Q: How does an antibody grip a site where charged and polar side chains, a glycine-rich loop and a few hydrophobic patches sit side by side? Every polar group it buries gives up water and needs a new partner.

The target, dihydrodipicolinate reductase from Nitratireductor sp., possibly a single domain: MWIIRVLTFWLLGTSSLMAAALSEPEMRTVLSGNSIISPDFGCVYYDPSGKSVSVIRSGEKFDGRWIIKDGLYYSNGQCGLTGCTLDGEWPSFTFNRTDGGYTQPVIVIKGNYCEKDGIVS

The starting antibody Fv: VH: EVKLEESGGGLVQPGGSMKLSCVASRFNFKNNAMNWVRQSPEKGLEWVAQINSEAKGYATHYAESVKGRFTISRDDSKSSVYLQMNNLRAEDTGIYYCTGLPFNNWGQGTLVTVSA VL: DIVMTQAAPSVPVTPGESVSISCRSSKSPKNKHGVTLLYWFLQRPGQSPQLLIYRVSERYSGVPDRFSGSGSGTAFTLRISRVEAEDVGVYYCMQINQLPYTFGAGTKLELK

Structure prediction before any mutation:
């Protein structure tokens, strides 16, 4: 599903990504079982069960939860109170909180990258 | 825990100037919009100004009552937001709070008194 | 601007009673994603405002379940069941759907 959006922008050039927010199924495909990274916080792994594990730059780990509801992402963090859209194309996405006050670029990596060596057992 | 600490309040004459500061800790400051909200007995809680993140071009917004007199700014390297207040009026008297969106974290506030 | 109206400036209550505090908005604070950005705050004497309820009806972390929010469109209600002495203070509704963000004038909860 997100591949169709990638092909559309890839054929027209990749410098302008004005695609609508990912649908709920697209967002699940991108996040569930995968990890996000950012220089701003470190790494988050999204277990398909709705659990998450955050690993900050010090290596300290924190457990959390995540859900997708009515096309919006919610977690224990910045998207917990208001919900966020996920915009972009693989592997580069941005969480945008629906109040307009939070914008977080992330890179998505397949599997549980947050457990050292990036190996999913 | 998130901590927001305002400073710079005090007593000032009408027509005077004052600069407020707020330092954030344990907060994803650079990716969030920051706000100033004030409180007075006469007007209650009143949103004053917002500055958005670098990703939103540091866009600024002001309440009509302060537009042209107040300037909000930020320094992401110091996790700090500022409010420069010029041409102060008695109506600007109040407690000034620093907040981020979505208003779940508030500092203790800093008192500004504009007295003729 | 979205005007937020709390018609009652104060509400007297006996401890153990239930009370409702009303808030009306001049325009629905629902955003284009269907999220209603209507919030309730408590300010106890000498303290900063603290978030109680977000998105009309969701309790913020640490808020007792005797607090509940409801409403739709332009009419919203904060209900406090079994009021306790610690619930004394001023209750504000707020919208953050559009700038300028606006608060109600507040409703002071007073013990009889």
């Amino acid at each position: 599903m997100w591949i169709i959006r990638v092909l559309t922008f890839w054929l027209l050039g990749t410098s302008s990504l004005m695609a609508a927010a990912l649908s709920e199924p697209e967002m699940r495909t991108v996040l569930s079982g995968n990890s996000i990274i950012s220089p701003d916080f470190g790494c988050v792994y999204y277990d398909p069960s709705g659990k998450s594990v955050s690993v900050i730059r010090s290596g300290e780990k924190f457990d959390g939860r995540w859900i997708i509801k009515d096309g919006l992402y919610y977690s224990n963090g910045q998207c917990g109170l208001t919900g966020c859209t996920l915009d972009g194309e693989w592997p580069s996405f941005t969480f945008n909180r629906t109040d307009g006050g939070y914008t977080q670029p992330v890179i998505v990596i397949k599997g549980n990258y947050c457990e050292k060596d990036g190996i999913v057992s | 825990e998130v901590k927001l600490e305002e400073s710079g309040g005090g007593l000032v004459q009408p027509g005077g100037s004052m600069k407020l500061s707020c330092v954030a800790s344990r907060f994803n400051f650079k990716n969030n919009a920051m706000n100033w909200v004030r409180q007075s007995p006469e007007k209650g809680l009143e949103w004053v100004a917002q500055i958005n993140s670098e990703a939103k071009g540091y866009a600024t917004h002001y309440a009509e009552s302060v537009k042209g007199r107040f300037t909000i700014s930020r320094d992401d390297s110091k996790s700090s937001v500022y409010l420069q207040m010029n041409n102060l009026r008695a109506e600007d008297t109040g407690i000034y709070y620093c907040t981020g969106l979505p208003f779940n974290n508030w500092g203790q506030g800093t008192l500004v008194t504009v007295s003729a | 601007d979205i005007v937020m109206t709390q018609a009652a400036p104060s509400v007297p209550v006996t401890p153990g009673e239930s009370v409702s505090i009303s808030c009306r908005s001049s325009k629905s604070p629902k955003n284009k994603h269907g999220v209603t950005l209507l919030y309730w705050f408590l300010q106890r004497p000498g303290q900063s405002p603290q978030l109680l309820i977000y998105r009309v009806s969701e309790r913020y972390s640490g808020v007792p379940d005797r607090f509940s929010g409801s409403g739709s469109g332009t009419a919203f209600t904060l209900r406090i069941s079994r009021v306790e002495a610690e619930d004394v203070g001023v209750y504000y509704c707020m919208q953050i759907n559009q700038l300028p963000y606006t608060f109600g004038a507040g409703t002071k909860l007073e013990l009889k």

A: It has to match each patch with suitable chemistry. All structures and binding outcomes here are computed predictions, not measurements. H: and L: mark the antibody's heavy and light chains, each numbered sequentially, and residues without a prefix belong to the target. Each mutant is compared with the parent sequence, meaning the best design so far.

Q: Judge the H:Asn32 to Leu mutant, in CDR-H1: does predicted binding drop?

A: No, it climbs. Asparagine hydrogen-bonds to Gln78 and Arg97 and lies against Tyr102. Leucine keeps only the Tyr102 contact, while H:Pro102 gains one with Arg97. A hydrocarbon beside the aromatic ring may be worth more than polar bonds that compete with water. H:Leu32 joins the parent sequence.

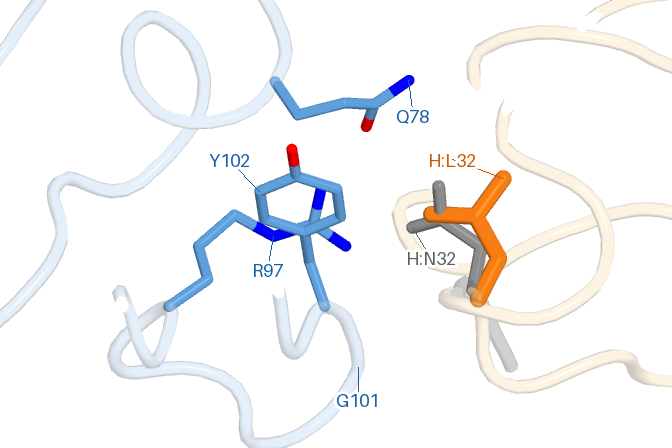
H:Asn32 to Leu near Gln78, Arg97 and Tyr102, with the old side chain gray, the new one orange and target residues blue. The close-ups each come from a single predicted structure, whose polar contacts are dashed; the text counts only contacts that most of the models share.

Q: True or false: relative to the parent sequence, H:Asn31 to Gly would favor predicted binding.

A: False; it would disfavor it. Glycine preserves the backbone-to-backbone hydrogen bond with Thr103, but asparagine's side-chain contacts with Tyr102 and Thr103 disappear. In this background their loss seems to go uncompensated, and the parent stays.

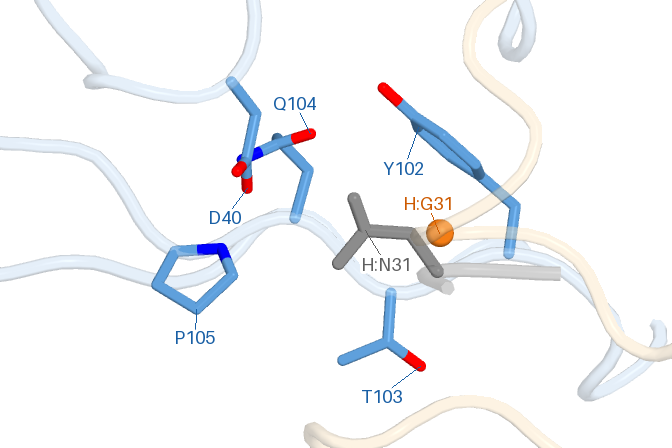
H:Asn31 to Gly beside Tyr102, Thr103 and Gln104.

Q: Would H:Leu101 to Thr, in CDR-H3, disrupt modelled binding?

A: No, it looks undisturbed. Threonine gives up leucine's contact with Asp99 but still rests against Gly101 and bonds to Arg97 through its backbone. That bond needs no particular side chain, which may explain the tolerance. The parent is unchanged.

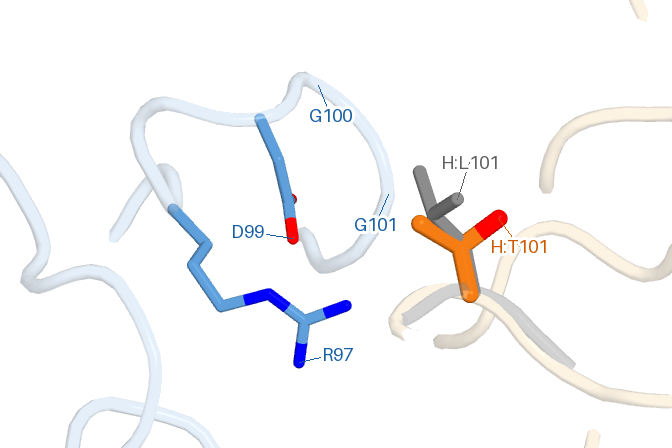
H:Leu101 to Thr near Arg97, Asp99 and Gly101.

Q: Judge H:Ala33 to Ser with L:Tyr54 to His and L:Ile96 to Lys: does predicted binding drop?

A: Yes, steeply, and no reliable complex emerges. In the parent, H:Ala33 meets Gly101, the framework residue L:Tyr54 covers Leu81, and L:Ile96 grazes Asp99. All three become more polar, which could weaken packing, but no single one can be blamed.

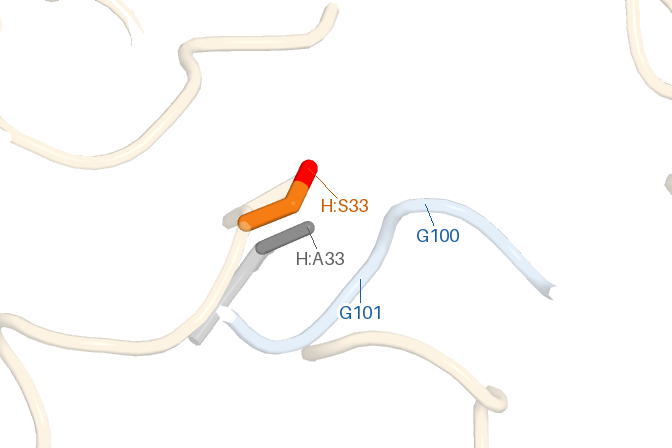
H:Ala33 to Ser beside Gly100 and Gly101.

Q: True or false: H:Ala33 to Ser alone would favor predicted binding.

A: False; it would disfavor it, though less severely. Serine keeps alanine's packing and backbone bond with Gly101, yet its hydroxyl gains no target partner. Nearby, H:Asn52 loses its bond to the Gly100 backbone and H:Lys56 picks one up. An unpaired hydroxyl may be the cost, and alanine stays.

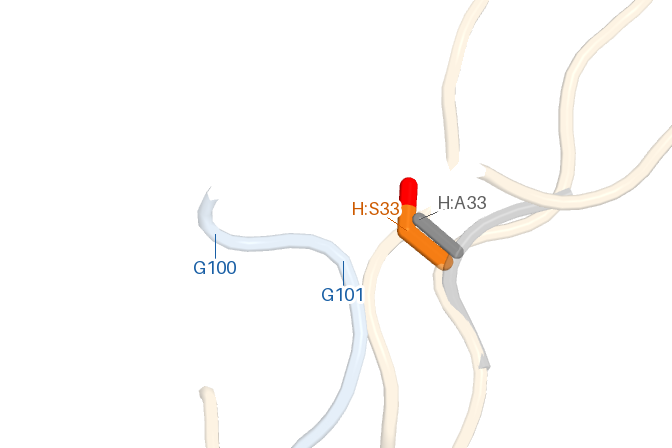
The single mutation H:Ala33 to Ser beside Gly100 and Gly101.

Q: Would H:Lys30 to Tyr, H:Asn104 to Tyr and L:Asn31 to Thr together disrupt modelled binding?

A: Yes, severely; the complex cannot be placed with confidence. The parent's H:Lys30 forms a salt bridge with Asp40, H:Asn104 brushes Leu81, and L:Asn31 hydrogen-bonds to Thr98. Tyrosine cannot supply lysine's charge, but added bulk near Leu81 or a lost Thr98 bond could also contribute.

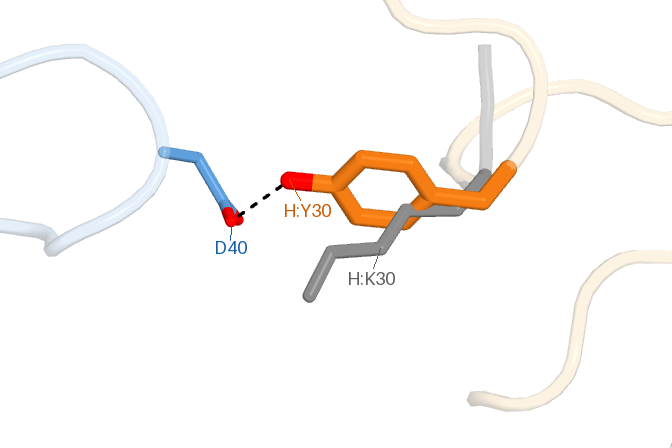
H:Lys30 to Tyr beside Asp40.

Q: Judge L:Tyr39 to Thr, L:Arg55 to Ser and L:Ile96 to Tyr: does predicted binding drop?

A: No, it holds steady. Arginine lies against Tyr74, Leu81 and Thr82 and bonds to the Gly80 and Leu81 backbone, whereas serine hardly reaches the target. Threonine loses L:Tyr39's faint contacts. Meanwhile L:Tyr96 settles against Asp99 and L:Val35 against Thr82. Either gains offset losses or the lost contacts matter little. The parent stands.

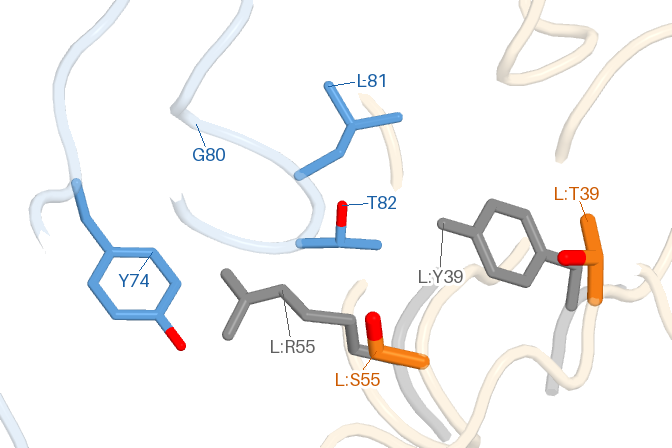
L:Arg55 to Ser and L:Tyr39 to Thr near Tyr74, Gly80, Leu81 and Thr82.

Q: True or false: H:Asn31 to Thr, L:Val35 to Phe and L:Arg55 to Phe would favor predicted binding.

A: False; they would strongly disfavor it, leaving no trustworthy bound structure. H:Asn31 normally engages Tyr102 and Thr103, while both light-chain residues sit near Tyr74 and Thr82. Two new rings might crowd that patch, though the threonine could share the blame.

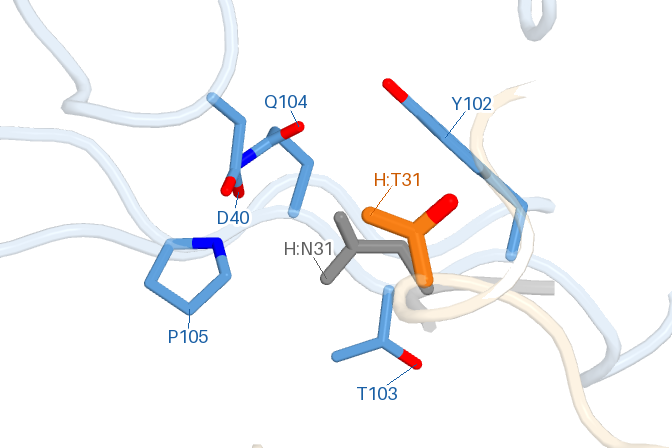
H:Asn31 to Thr near Tyr102, Thr103 and Gln104.

Q: Would H:Asn31 to Tyr, H:Leu32 to Asn and H:Ala55 to Gly disrupt modelled binding?

A: Yes, it weakens. Tyrosine bonds to Asp40 and touches Tyr102 and Gln104, but the backbone pairing with Thr103 is gone. H:Asn32 regains Gln78 and Arg97 while losing Tyr102, and glycine in CDR-H2 removes alanine's contact with Thr103. The decline fits the earlier preference for H:Leu32, although loosening around Thr103 may count too.

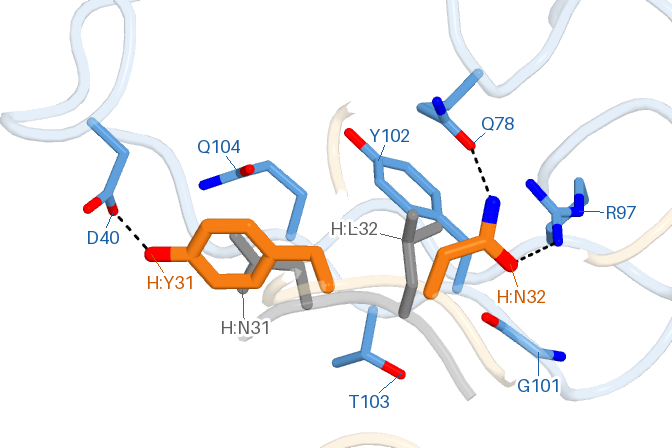
H:Asn31 to Tyr and H:Leu32 to Asn near Asp40, Gln78, Arg97, Tyr102 and Thr103.

Q: Judge H:Leu32 to Glu, H:Leu101 to Phe and L:Asn31 to Gly: does predicted binding drop?

A: Yes, sharply, with no dependable pose to inspect. Glutamate puts a charge where leucine meets Tyr102, phenylalanine adds bulk by Asp99 and Gly101, and glycine removes the side chain near Thr98. Any of these could hurt, and none is kept.

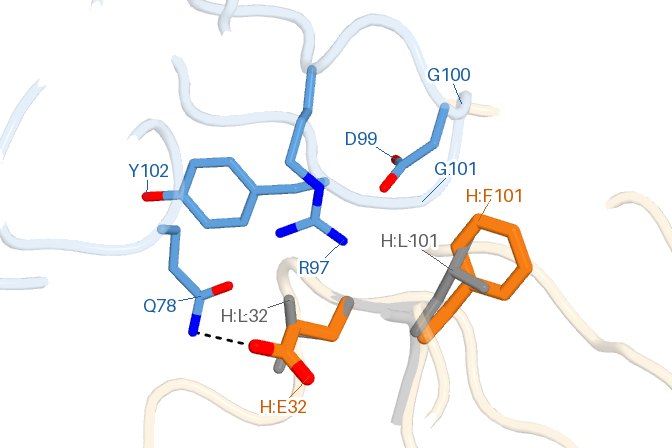
H:Leu101 to Phe and H:Leu32 to Glu near Arg97, Asp99, Gly101 and Tyr102.

Q: True or false: H:Phe27 to Arg would favor predicted binding.

A: False; it would be essentially unaffected. Neither side chain makes lasting contact with the target, so the added charge apparently finds no partner there. Phenylalanine stays.

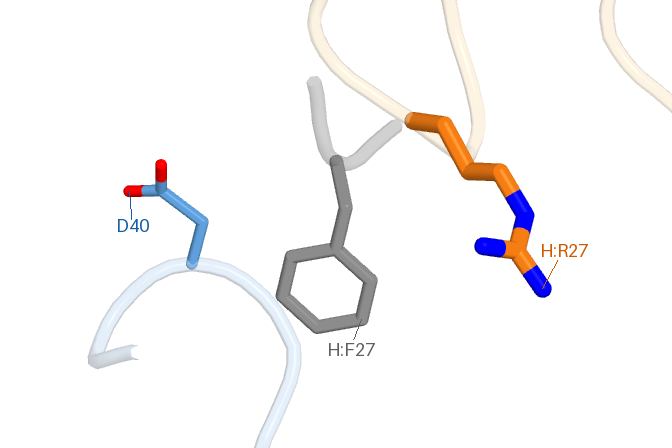
H:Phe27 to Arg, shown with Asp40.

Q: Would H:Leu32 to Phe, H:Ala33 to Thr and H:Asn52 to His disrupt modelled binding?

A: Yes, it is disrupted. Phenylalanine reaches Gln78 as well as Tyr102. Threonine retains Gly101 and bonds to the Gly100 backbone, while histidine loses asparagine's bond there. CDR-H3 also loses packing against Arg97 and Asp99. Three larger side chains may fit this loop less comfortably, so the parent remains.

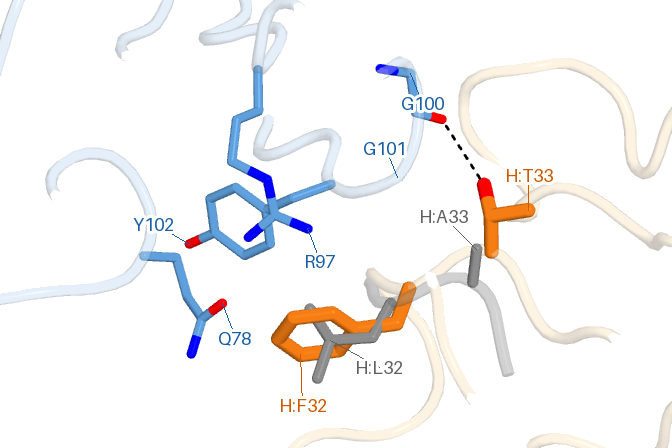
H:Leu32 to Phe and H:Ala33 to Thr near Gln78, Gly100, Gly101 and Tyr102.

Q: Judge H:Asn31 to Gly, H:Leu101 to Thr and L:Val35 to Ile: does predicted binding drop?

A: No, it climbs, although the glycine alone is unfavorable and the threonine alone neutral. Both keep their backbone bonds, to Thr103 and Arg97 respectively, while shedding side-chain contacts. Isoleucine, like valine, only skims Leu72, Thr82 and Thr98. H:Ala55 gains Pro105 and H:Lys56 gains Thr103, though the latter also happens with glycine alone. The contacts do not clearly explain the gain, and all three mutations enter the parent sequence together.

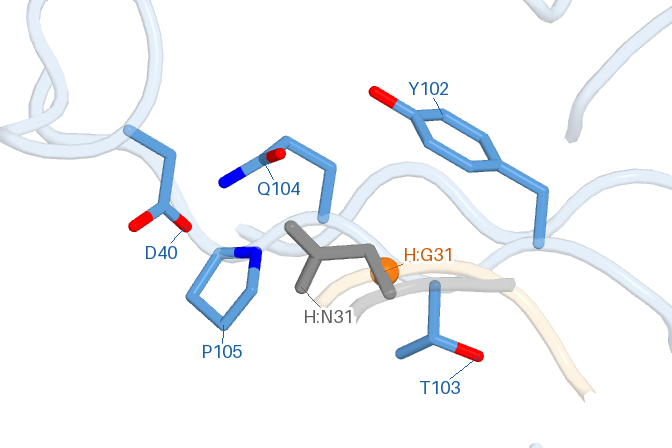
H:Asn31 to Gly near Tyr102, Thr103 and Pro105.

Q: True or false: H:Ala33 to Asn, L:His33 to Tyr and L:Ile96 to Leu would favor predicted binding.

A: True. Asparagine keeps the Gly101 contacts and adds a hydrogen bond to the Gly100 backbone. In CDR-L1, tyrosine extends histidine's contact with Thr98 to Thr85, while leucine grazes Asp99 much as isoleucine does. The new bond and broader ring contact are plausible contributors, but neither is isolated, and H:Thr33 makes a similar bond in a less favorable mutant. All three are carried forward.

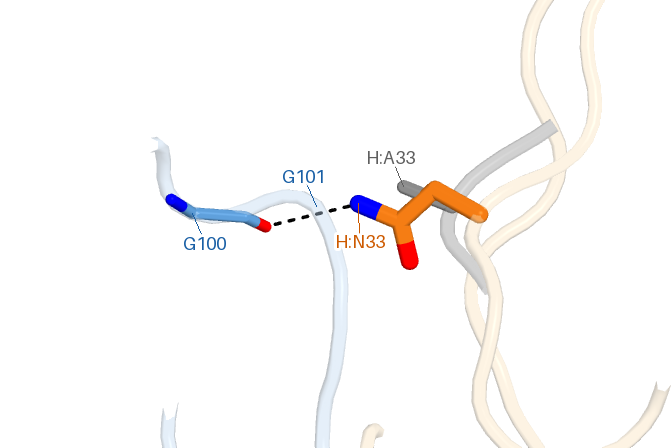
H:Ala33 to Asn beside Gly100 and Gly101.

Q: Would L:Leu37 to Tyr disrupt modelled binding?

A: Yes, badly. Leucine simply rests against Asp99. Tyrosine keeps that contact, reaches Thr82, and hydrogen-bonds to Thr98 and to the backbone of Thr98 and Asp99, while L:Arg55 loses its packing against Thr82. These richer contacts do not explain the fall, though the larger ring may strain the fit. Leucine stays.

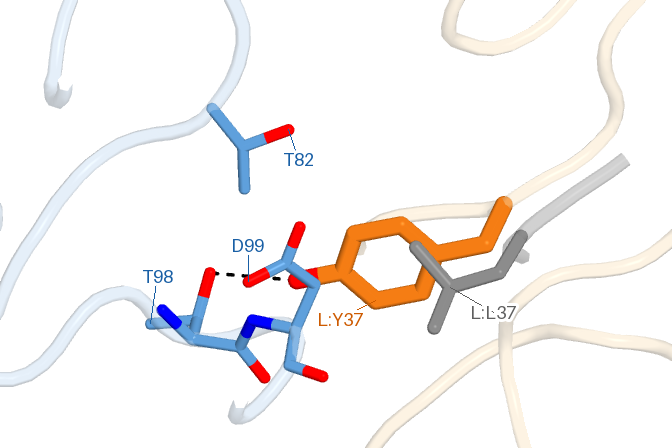
L:Leu37 to Tyr near Thr82, Thr98 and Asp99.

Q: Judge L:Tyr101 to Leu, in CDR-L3: does predicted binding drop?

A: No, it holds steady. Neither residue has a persistent target contact. The salt bridge from H:Lys30 to Asp40 disappears elsewhere, suggesting that it is not essential. The parent is retained.

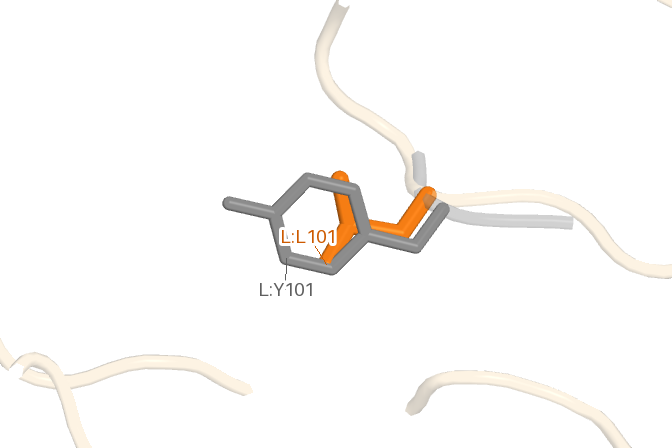
L:Tyr101 to Leu, with no target residue close enough to show.

Q: True or false: H:Asn28 to Gly, L:Lys30 to Val and L:Asn97 to Leu would favor predicted binding.

A: False; it would be about the same. Glycine loses hydrogen bonds to Tyr102 and Gln104 and only brushes Gln78 and Tyr102, while H:Phe27 gains a contact with Ile56. Neither light-chain position engages the target before or after. The lost bonds seem dispensable in this combination, and the parent is unchanged.

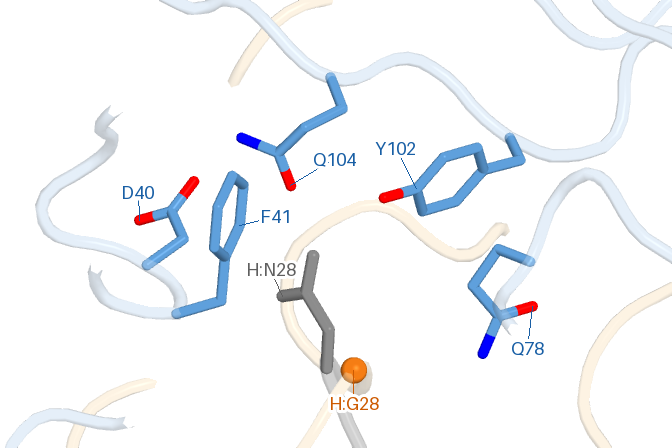
H:Asn28 to Gly near Gln78, Tyr102 and Gln104.

Q: Which design comes out best overall?

A: The one combining H:Gly31, H:Leu32, H:Asn33, H:Thr101, L:Tyr33, L:Ile35 and L:Leu96. It is predicted to bind far better than the starting antibody, with a confidently modelled interface.

Its sequence: VH: EVKLEESGGGLVQPGGSMKLSCVASRFNFKGLNMNWVRQSPEKGLEWVAQINSEAKGYATHYAESVKGRFTISRDDSKSSVYLQMNNLRAEDTGIYYCTGTPFNNWGQGTLVTVSA VL: DIVMTQAAPSVPVTPGESVSISCRSSKSPKNKYGITLLYWFLQRPGQSPQLLIYRVSERYSGVPDRFSGSGSGTAFTLRISRVEAEDVGVYYCMQLNQLPYTFGAGTKLELK

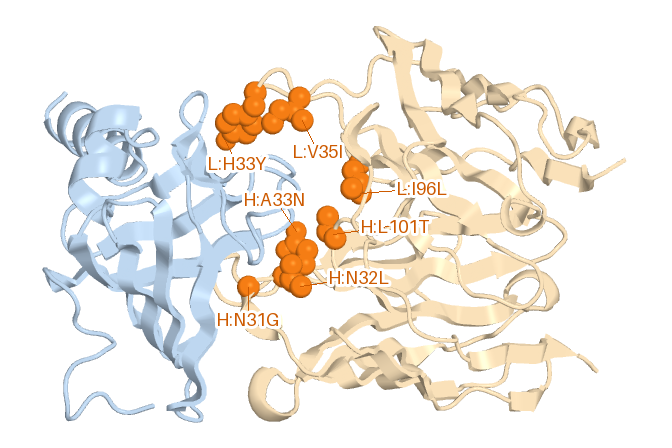
The whole final complex, with the target pale blue, the antibody pale orange and side chains that differ from the start as orange spheres.

Q: What does this target want from a binder?

A: The predictions favor backbone pairing along the stretch from Arg97 to Thr103, supplied by H:Gly31, H:Asn33 and H:Thr101, with moderately sized side chains around it. The clearest single gain is hydrophobic H:Leu32 against Tyr102. Asparagine reaching the Gly100 backbone and L:Tyr33 over Thr85 and Thr98 are favored as part of a combination, and H:Gly31 only with its accompanying mutations.

The best design also keeps L:Leu37 against Asp99, aromatic L:Tyr54 and L:Tyr60 over Leu81, and small H:Ala55 by Thr103 and Pro105. Polar contacts from H:Asn28, H:Lys30 and L:Arg55 appear more negotiable.

The predictions argue against tyrosine in place of L:Leu37, serine in place of H:Ala33 and, less certainly, several bulky additions at once. Extra hydrogen bonds alone do not promise better predicted binding here.